Biochemist: How does a binder grip an exposed stretch of β-strand where greasy patches alternate with histidines and charged groups? That is the problem posed by this DUF3293 domain-containing protein from Alcaligenaceae.

Target: MGADRQEELEAVFNNAIYIVYAPEGELRLRIGEDAPALRQLLHKHGTNRAAIITAHNPEARRQGAAANQAAQARLLHQAEELQLPLLHGHNRAEQGDGPVEPTVVILGIEHQDACKLARDFDQVALVYIGEHAPEVVWL

Starting binder, an 86-residue minibinder: SKEAEDKEDDEIASVILDHLILEYKSKRSDENMIILAKNLPKYKMSEENKKKTIESAKEILKKDGKRFSKELVEALKKLIEDVEAQ

Predicted complex (target, then binder):
């Protein structure tokens, strides 16, 4: 991956807004910012970790709507097989008109398992929540 | 701008509707369907997406409404009502 493309992707992922649809309403997450509402949600599920994963636009390259929808359905199915609590969400750019991408939010998933799952869908990154504020994990 | 915000809202609504349909087909969780149905009308929709949302919610209720929790039936009926009022 060229240095200019990697720098652009880092800016996109680091500056995006990550929305989680929770029972109490939508949670808005930003990379590197503490998220006490999310930690409270995770605690209710007996965990302190989560991953936010999309199957849209593998390799960070735009795909057609039908291909993206099919990939997202496969991701949901595979995530369900983990038998972990799942929520839905989306990510979008805070500024500008970048695409809205659906996400699956997997509560309690271990870091390595989240990375394996996202790699199976050719994603360049995922967002992981552990002991720190949300972070981008490059794959 | 208002036009850019409306277009973004419509795209978000489309994503939430797709999630609702996927969750319905999986038959995994009434709770996640309730969450999605409550969040969907917060976003202003194009006429095309309003029509799709209403038709999808009505079809879901028709096919499986009797097996849903009372809360889910209410959430789907409220979704239809709120989208019609936009």
């Amino acid at each position: 991956m060229g240095a200019d493309r990697q720098e652009e992707l880092e800016a996109v992922f680091n500056n995006a807004i990550y929305i989680v649809y929770a029972p109490e309403g939508e949670l808005r997450l930003r990379i590197g910012e503490d998220a006490p509402a999310l930690r409270q949600l995770l605690h209710k599920h007996g965990t302190n970790r989560a991953a936010i994963i999309t199957a849209h636009n593998p390799e960070a390259r735009r795909q057609g709507a039908a291909a993206n929808q099919a990939a997202q359905a496969r991701l949901l199915h595979q995530a369900e097989e983990l038998q972990l609590p799942l929520l839905h969400g989306h990510n979008r750019a805070e500024q500008g008109d970048g695409p809205v991408e659906p996400t699956v939010v997997i509560l309690g998933i271990e870091h390595q398992d989240a990375c394996k799952l996202a790699r199976d869908f050719d994603q360049v990154a995922l967002v992981y929540i552990g002991e720190h504020a949300p972070e981008v994990v490059w794959l | 701008s208002k036009e850019a915000e409306d277009k973004e809202d419509d795209e978000i609504a489309s994503v939430i509707l797709d999630h609702l349909i996927l969750e319905y087909k999986s038959k995994r969780s009434d709770e996640n369907m309730i969450i999605l149905a409550k969040n969907l009308p917060k976003y202003k929709m194009s006429e095309e997406n309003k029509k799709k949302t209403i038709e999808s919610a009505k079809e879901i209720l028709k096919k499986d409404g009797k097996r849903f929790s009372k809360e889910l039936v209410e959430a789907l009926k409220k979704l239809i009502e709120d989208v019609e009022a936009q």

Structural biologist: The binder lays its first two helices across target strand residues Y21, H88, H90 and P102, reaching out to R92, V100, E26 and E80. All structures and binding outcomes here are computed predictions, with no assay behind them.

Biochemist: Start with the binder swap L36R. What is the binding consequence?

Structural biologist: Decline, and a large one is predicted. L36, in helix 2, rests against target Y21 and H88. With arginine, the binder finds no reliable placement, probably because a long, charged side chain fits poorly against those rings.

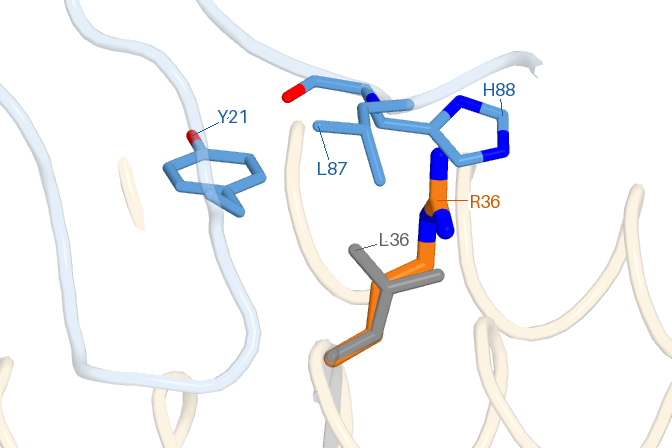
L36R overlaid on the earlier pose near target Y21 and H88, with the old side chain gray, the new one orange and target residues blue. Here and below, any dashes link polar atoms that lie close in one sampled model; the description keeps to bonds found in a majority of the models.

Biochemist: How do E8Q and I12H together change binding?

Structural biologist: They are predicted to erode it. In helix 1, Q8 trades the salt bridge to target R92 for a hydrogen bond. H12 keeps isoleucine's contacts with target H90 and V100, hydrogen-bonds to H90 and reaches R92. This trial cannot apportion the blame.

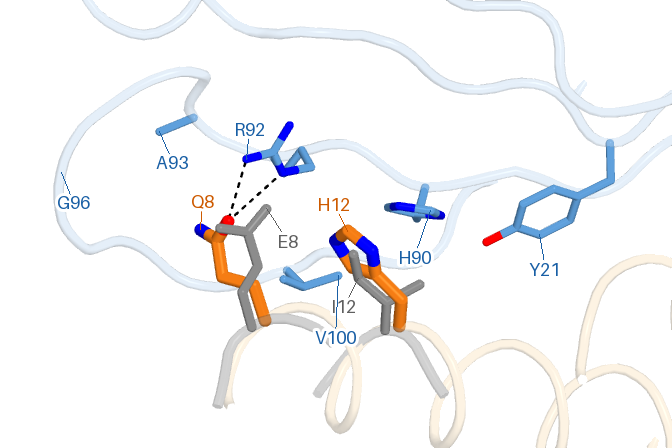
E8Q and I12H with target H90, R92 and V100.

Biochemist: I12Q alone: keep or toss?

Structural biologist: Toss; predicted binding worsens. Glutamine still touches target H90 but leaves V100, and binder E11 loses its hydrogen bond to the V100 backbone. Both polar replacements appear in poorer designs, suggesting that position 12 prefers a hydrophobe.

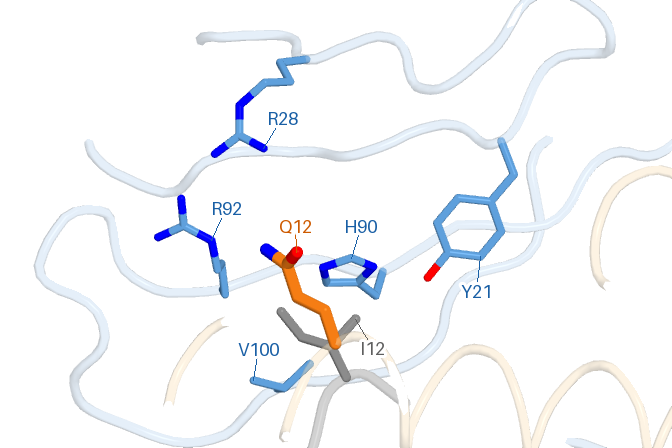
I12Q with target H90, R92 and V100.

Biochemist: Do E11M and L36F leave binding better or worse than the current lead, still our starting design?

Structural biologist: Far worse, as modelled. M11 touches target V100 but lacks glutamate's backbone hydrogen bond. F36 still meets target Y21 and H88, yet binder N32 loses its bond to the target L86 backbone, and binder I35 leaves target A22. Either swap could be responsible.

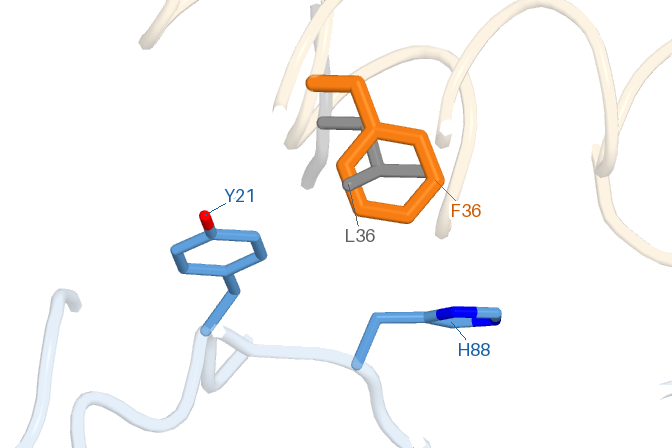
L36F with target Y21 and H88.

Biochemist: How would you rate A57V?

Structural biologist: Most likely neutral for predicted binding. Neither side chain at this helix 3 position has lasting contact with the target, and alanine stays.

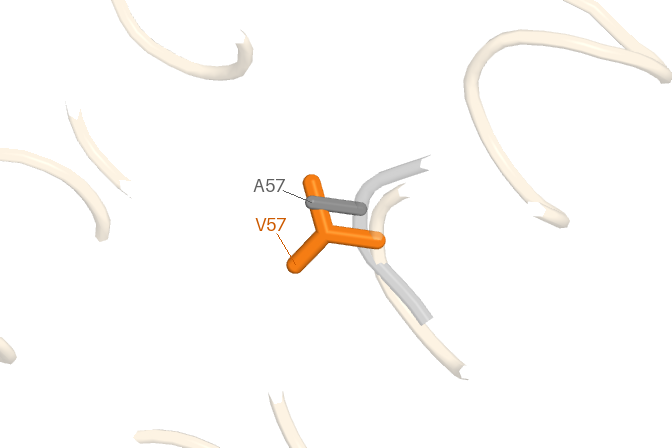
A57V, with no target residue near enough to draw.

Biochemist: Does E8R tend to improve or spoil binding?

Structural biologist: It tends to improve it in the predictions, so it enters the current lead. The salt bridge to target R92 gives way to neighbouring positive charges, which should repel, but R8 hydrogen-bonds to the backbone of target A93. That bond may compensate; evidently the original charge pair is dispensable.

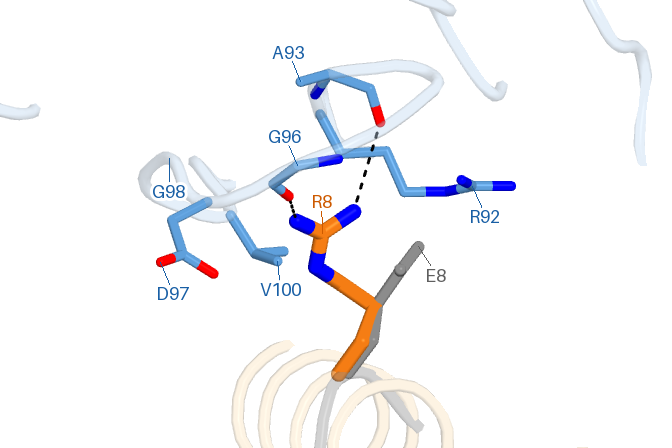
E8R with target R92, A93 and V100.

Biochemist: A verdict on L36F on its own?

Structural biologist: Decline, by prediction. The ring keeps leucine's partners, target Y21 and H88. Despite gains elsewhere, hydrogen bonds from binder N32 to target L86 and binder S26 to target E80 disappear. N32 lets go in both F36 designs, so the extra bulk may nudge helix 2 aside.

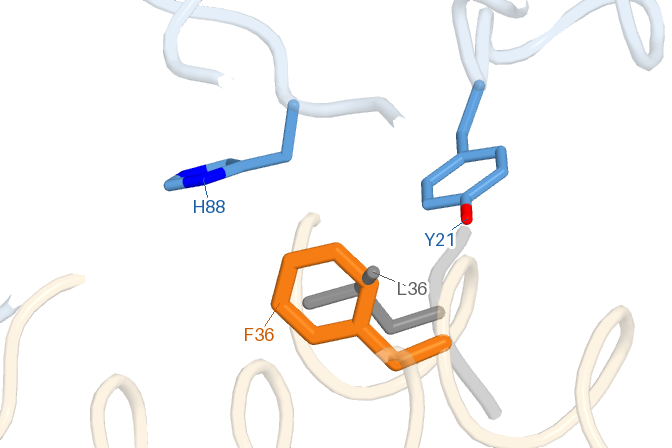
L36F with target Y21 and H88.

Biochemist: Briefly, what does Y43K do?

Structural biologist: It boosts predicted binding and is carried forward. In the loop after helix 2, tyrosine's hydrogen bond to target E26 becomes a lysine salt bridge, plausibly a better match for a carboxylate. Binder H19 also gains hydrogen bonds to target H88 and the G89 backbone, although L36 loses touch with target Y21.

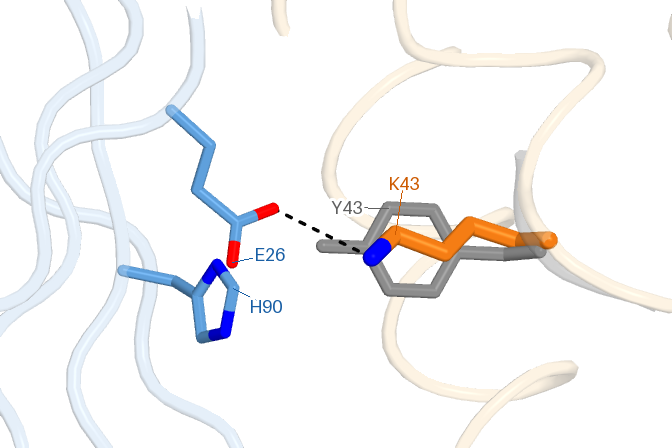
Y43K with target E26 and H90.

Biochemist: Keep or toss E11F?

Structural biologist: Toss; predicted binding worsens sharply. Glutamate in this lead simply leans against target V100, and so does phenylalanine. The contacts don't explain the drop.

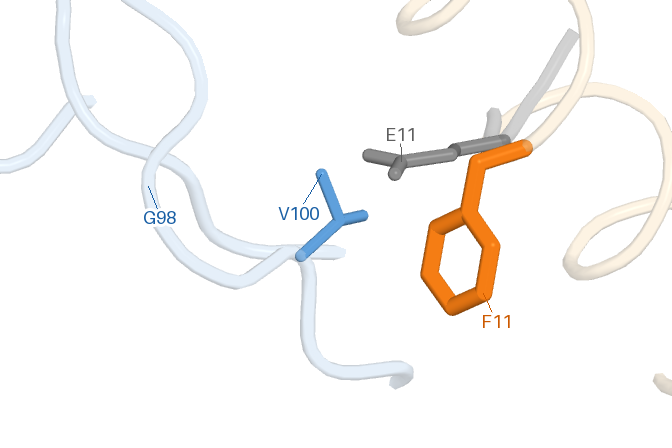
E11F with target G98 and V100.

Biochemist: Is N39V with E84K better or worse than the current lead?

Structural biologist: Better in the model, and both swaps stay. In helix 2, V39 keeps asparagine's contact with target Y21 and adds E26, while L36 returns to Y21. Some contacts lapse, including binder R28's salt bridge to target E80. Valine plausibly suits the tyrosine ring, and position 84 in helix 4 has no consistent target contact, but neither swap is tested alone.

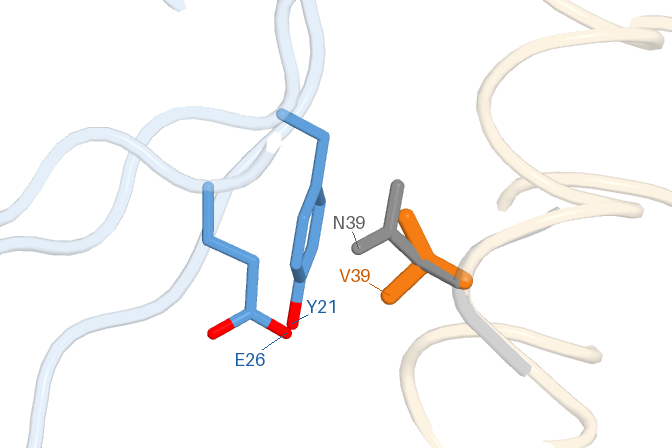
N39V with target Y21 and E26.

Biochemist: Your rating for R28E?

Structural biologist: Neutral, most likely, going by the prediction. Arginine in this binder loop touches target E80 and L86. Glutamate leaves L86 and puts a negative charge beside E80, while binder N32 regains contact with target H88. Charge here seems to matter little, and the lead retains R28.

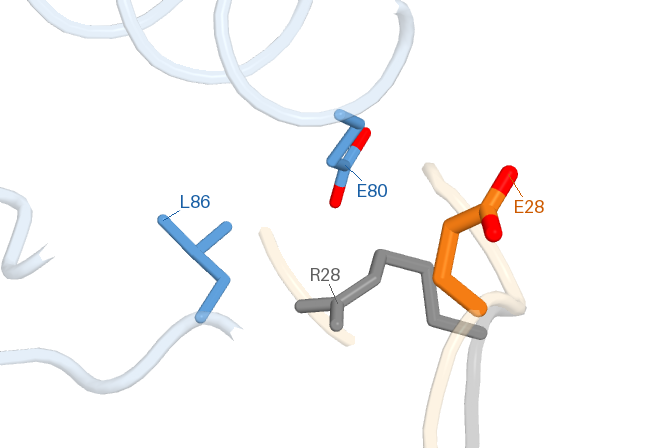
R28E with target E80 and L86.

Biochemist: Does H19Q tend to help or spoil binding?

Structural biologist: It tends to help, as computed, and joins the current lead. This helix 1 glutamine keeps histidine's contacts with target H88 and P102 and its hydrogen bond to the G89 backbone, but drops the one to H88. Binder V15 gains contact with target V100. Perhaps the flexible amide lets the helix settle more comfortably.

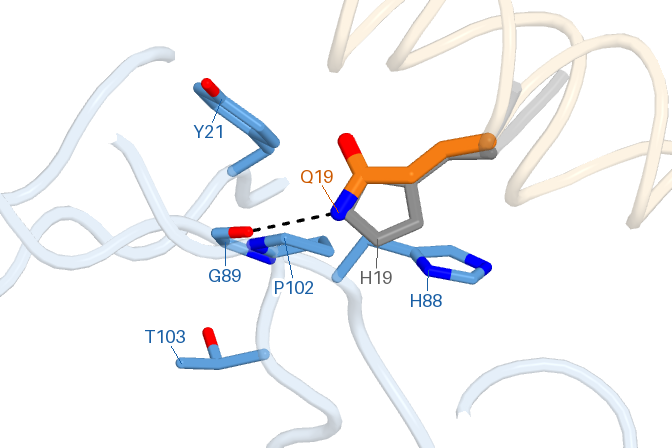
H19Q with target H88, G89 and P102.

Biochemist: The consequence of R8Q?

Structural biologist: None predicted, so R8 stays. Glutamine gives up the bond to target A93 but hydrogen-bonds to R92 without repulsion. The two may be equivalent solutions, which also casts suspicion on I12H in the earlier pair.

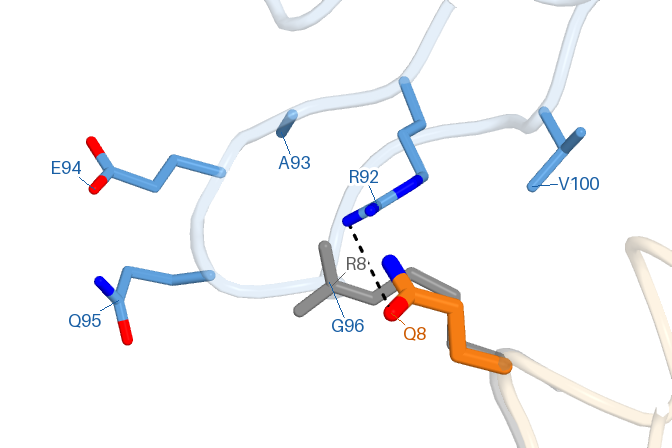
R8Q with target R92 and A93.

Biochemist: How does E11F change binding in the current lead?

Structural biologist: It leaves predicted binding about as is, and isn't adopted. F11 touches target V100 without the backbone hydrogen bond E11 makes here. Binder R8 gains contact with V100 as V15 loses it. The same swap is far more costly in the earlier lead, so context appears to matter, though the contacts don't show why.

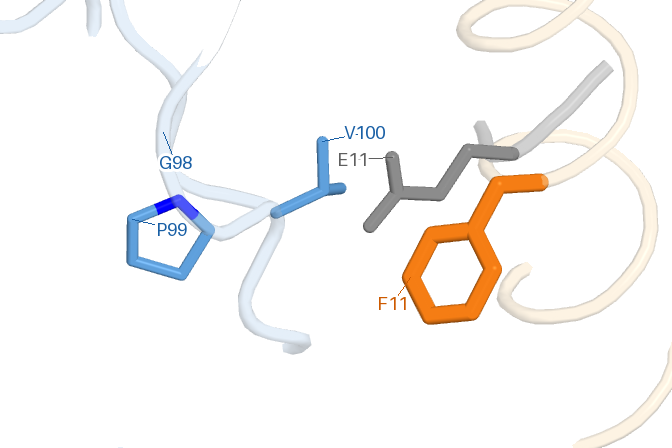
E11F with target P99 and V100.

Biochemist: I35Y with V39Y: keep or toss?

Structural biologist: Toss; computed binding worsens. Y35 retains target A22 and P23 but loses Y21. Y39 keeps target Y21 and E26 and adds hydrogen bonds to the A22 and G25 backbones. Two large rings may crowd this face of helix 2 despite those bonds, though their separate effects are unknown.

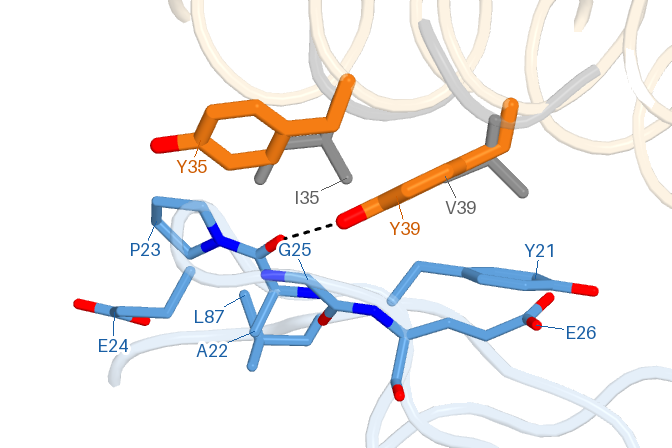
I35Y and V39Y with target Y21, A22, P23, G25 and E26.

Biochemist: Does V15I leave binding better or worse?

Structural biologist: Neither; predicted binding looks about equal, and valine stays. In helix 1, isoleucine adds target E101 to valine's contacts with V100 and P102. However, binder E11 loses its bond to V100 and Q19 slips off P102, perhaps cancelling the gain.

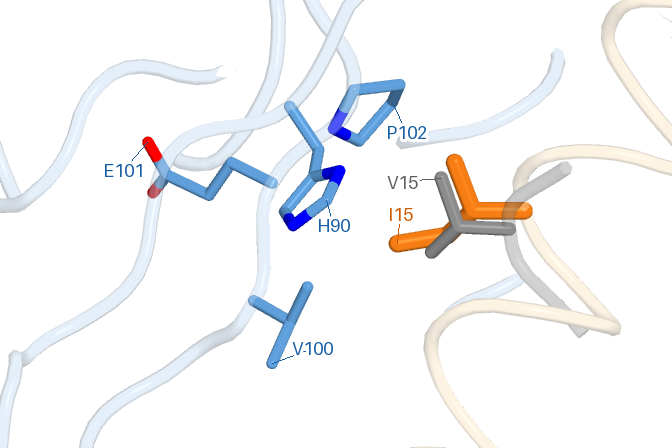
V15I with target V100, E101 and P102.

Biochemist: Which design is best overall?

Structural biologist: The one carrying E8R, H19Q, N39V, Y43K and E84K. It is predicted to bind far better than the start, with a confidently modelled interface.

Final binder: SKEAEDKRDDEIASVILDQLILEYKSKRSDENMIILAKVLPKKKMSEENKKKTIESAKEILKKDGKRFSKELVEALKKLIEDVKAQ

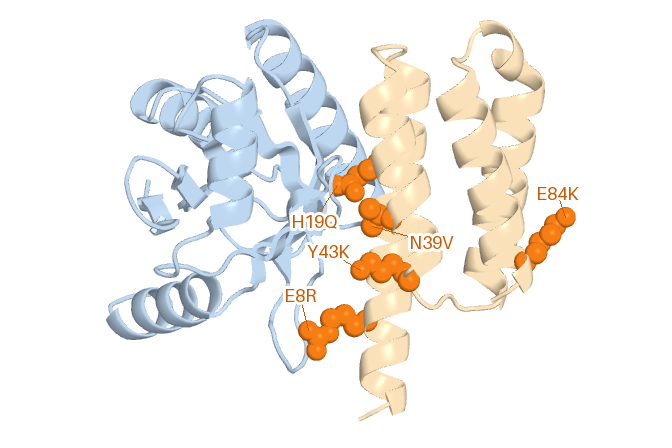
The final complex, with the target pale blue, the binder pale orange and side chains differing from the start as orange spheres.

Biochemist: What does this target want from a binder?

Structural biologist: The predictions favor aliphatic side chains at the centre: binder I12 and V15 around target H90, V100 and P102, and I35, L36 and V39 around target Y21, alongside the untested I16. They favor polar partners around these: glutamine at 19 for the target G89 backbone, lysine at 43 for target E26, and arginine or glutamine at 8 near target R92. Binder E23 and N32 hydrogen-bond to target H88 and L86, but are never varied.

Avoid polar residues at 12, arginine or phenylalanine at 36, and paired tyrosines at 35 and 39. Glutamate is the safer choice at 11, while 15 accepts isoleucine and 28 tolerates either charge.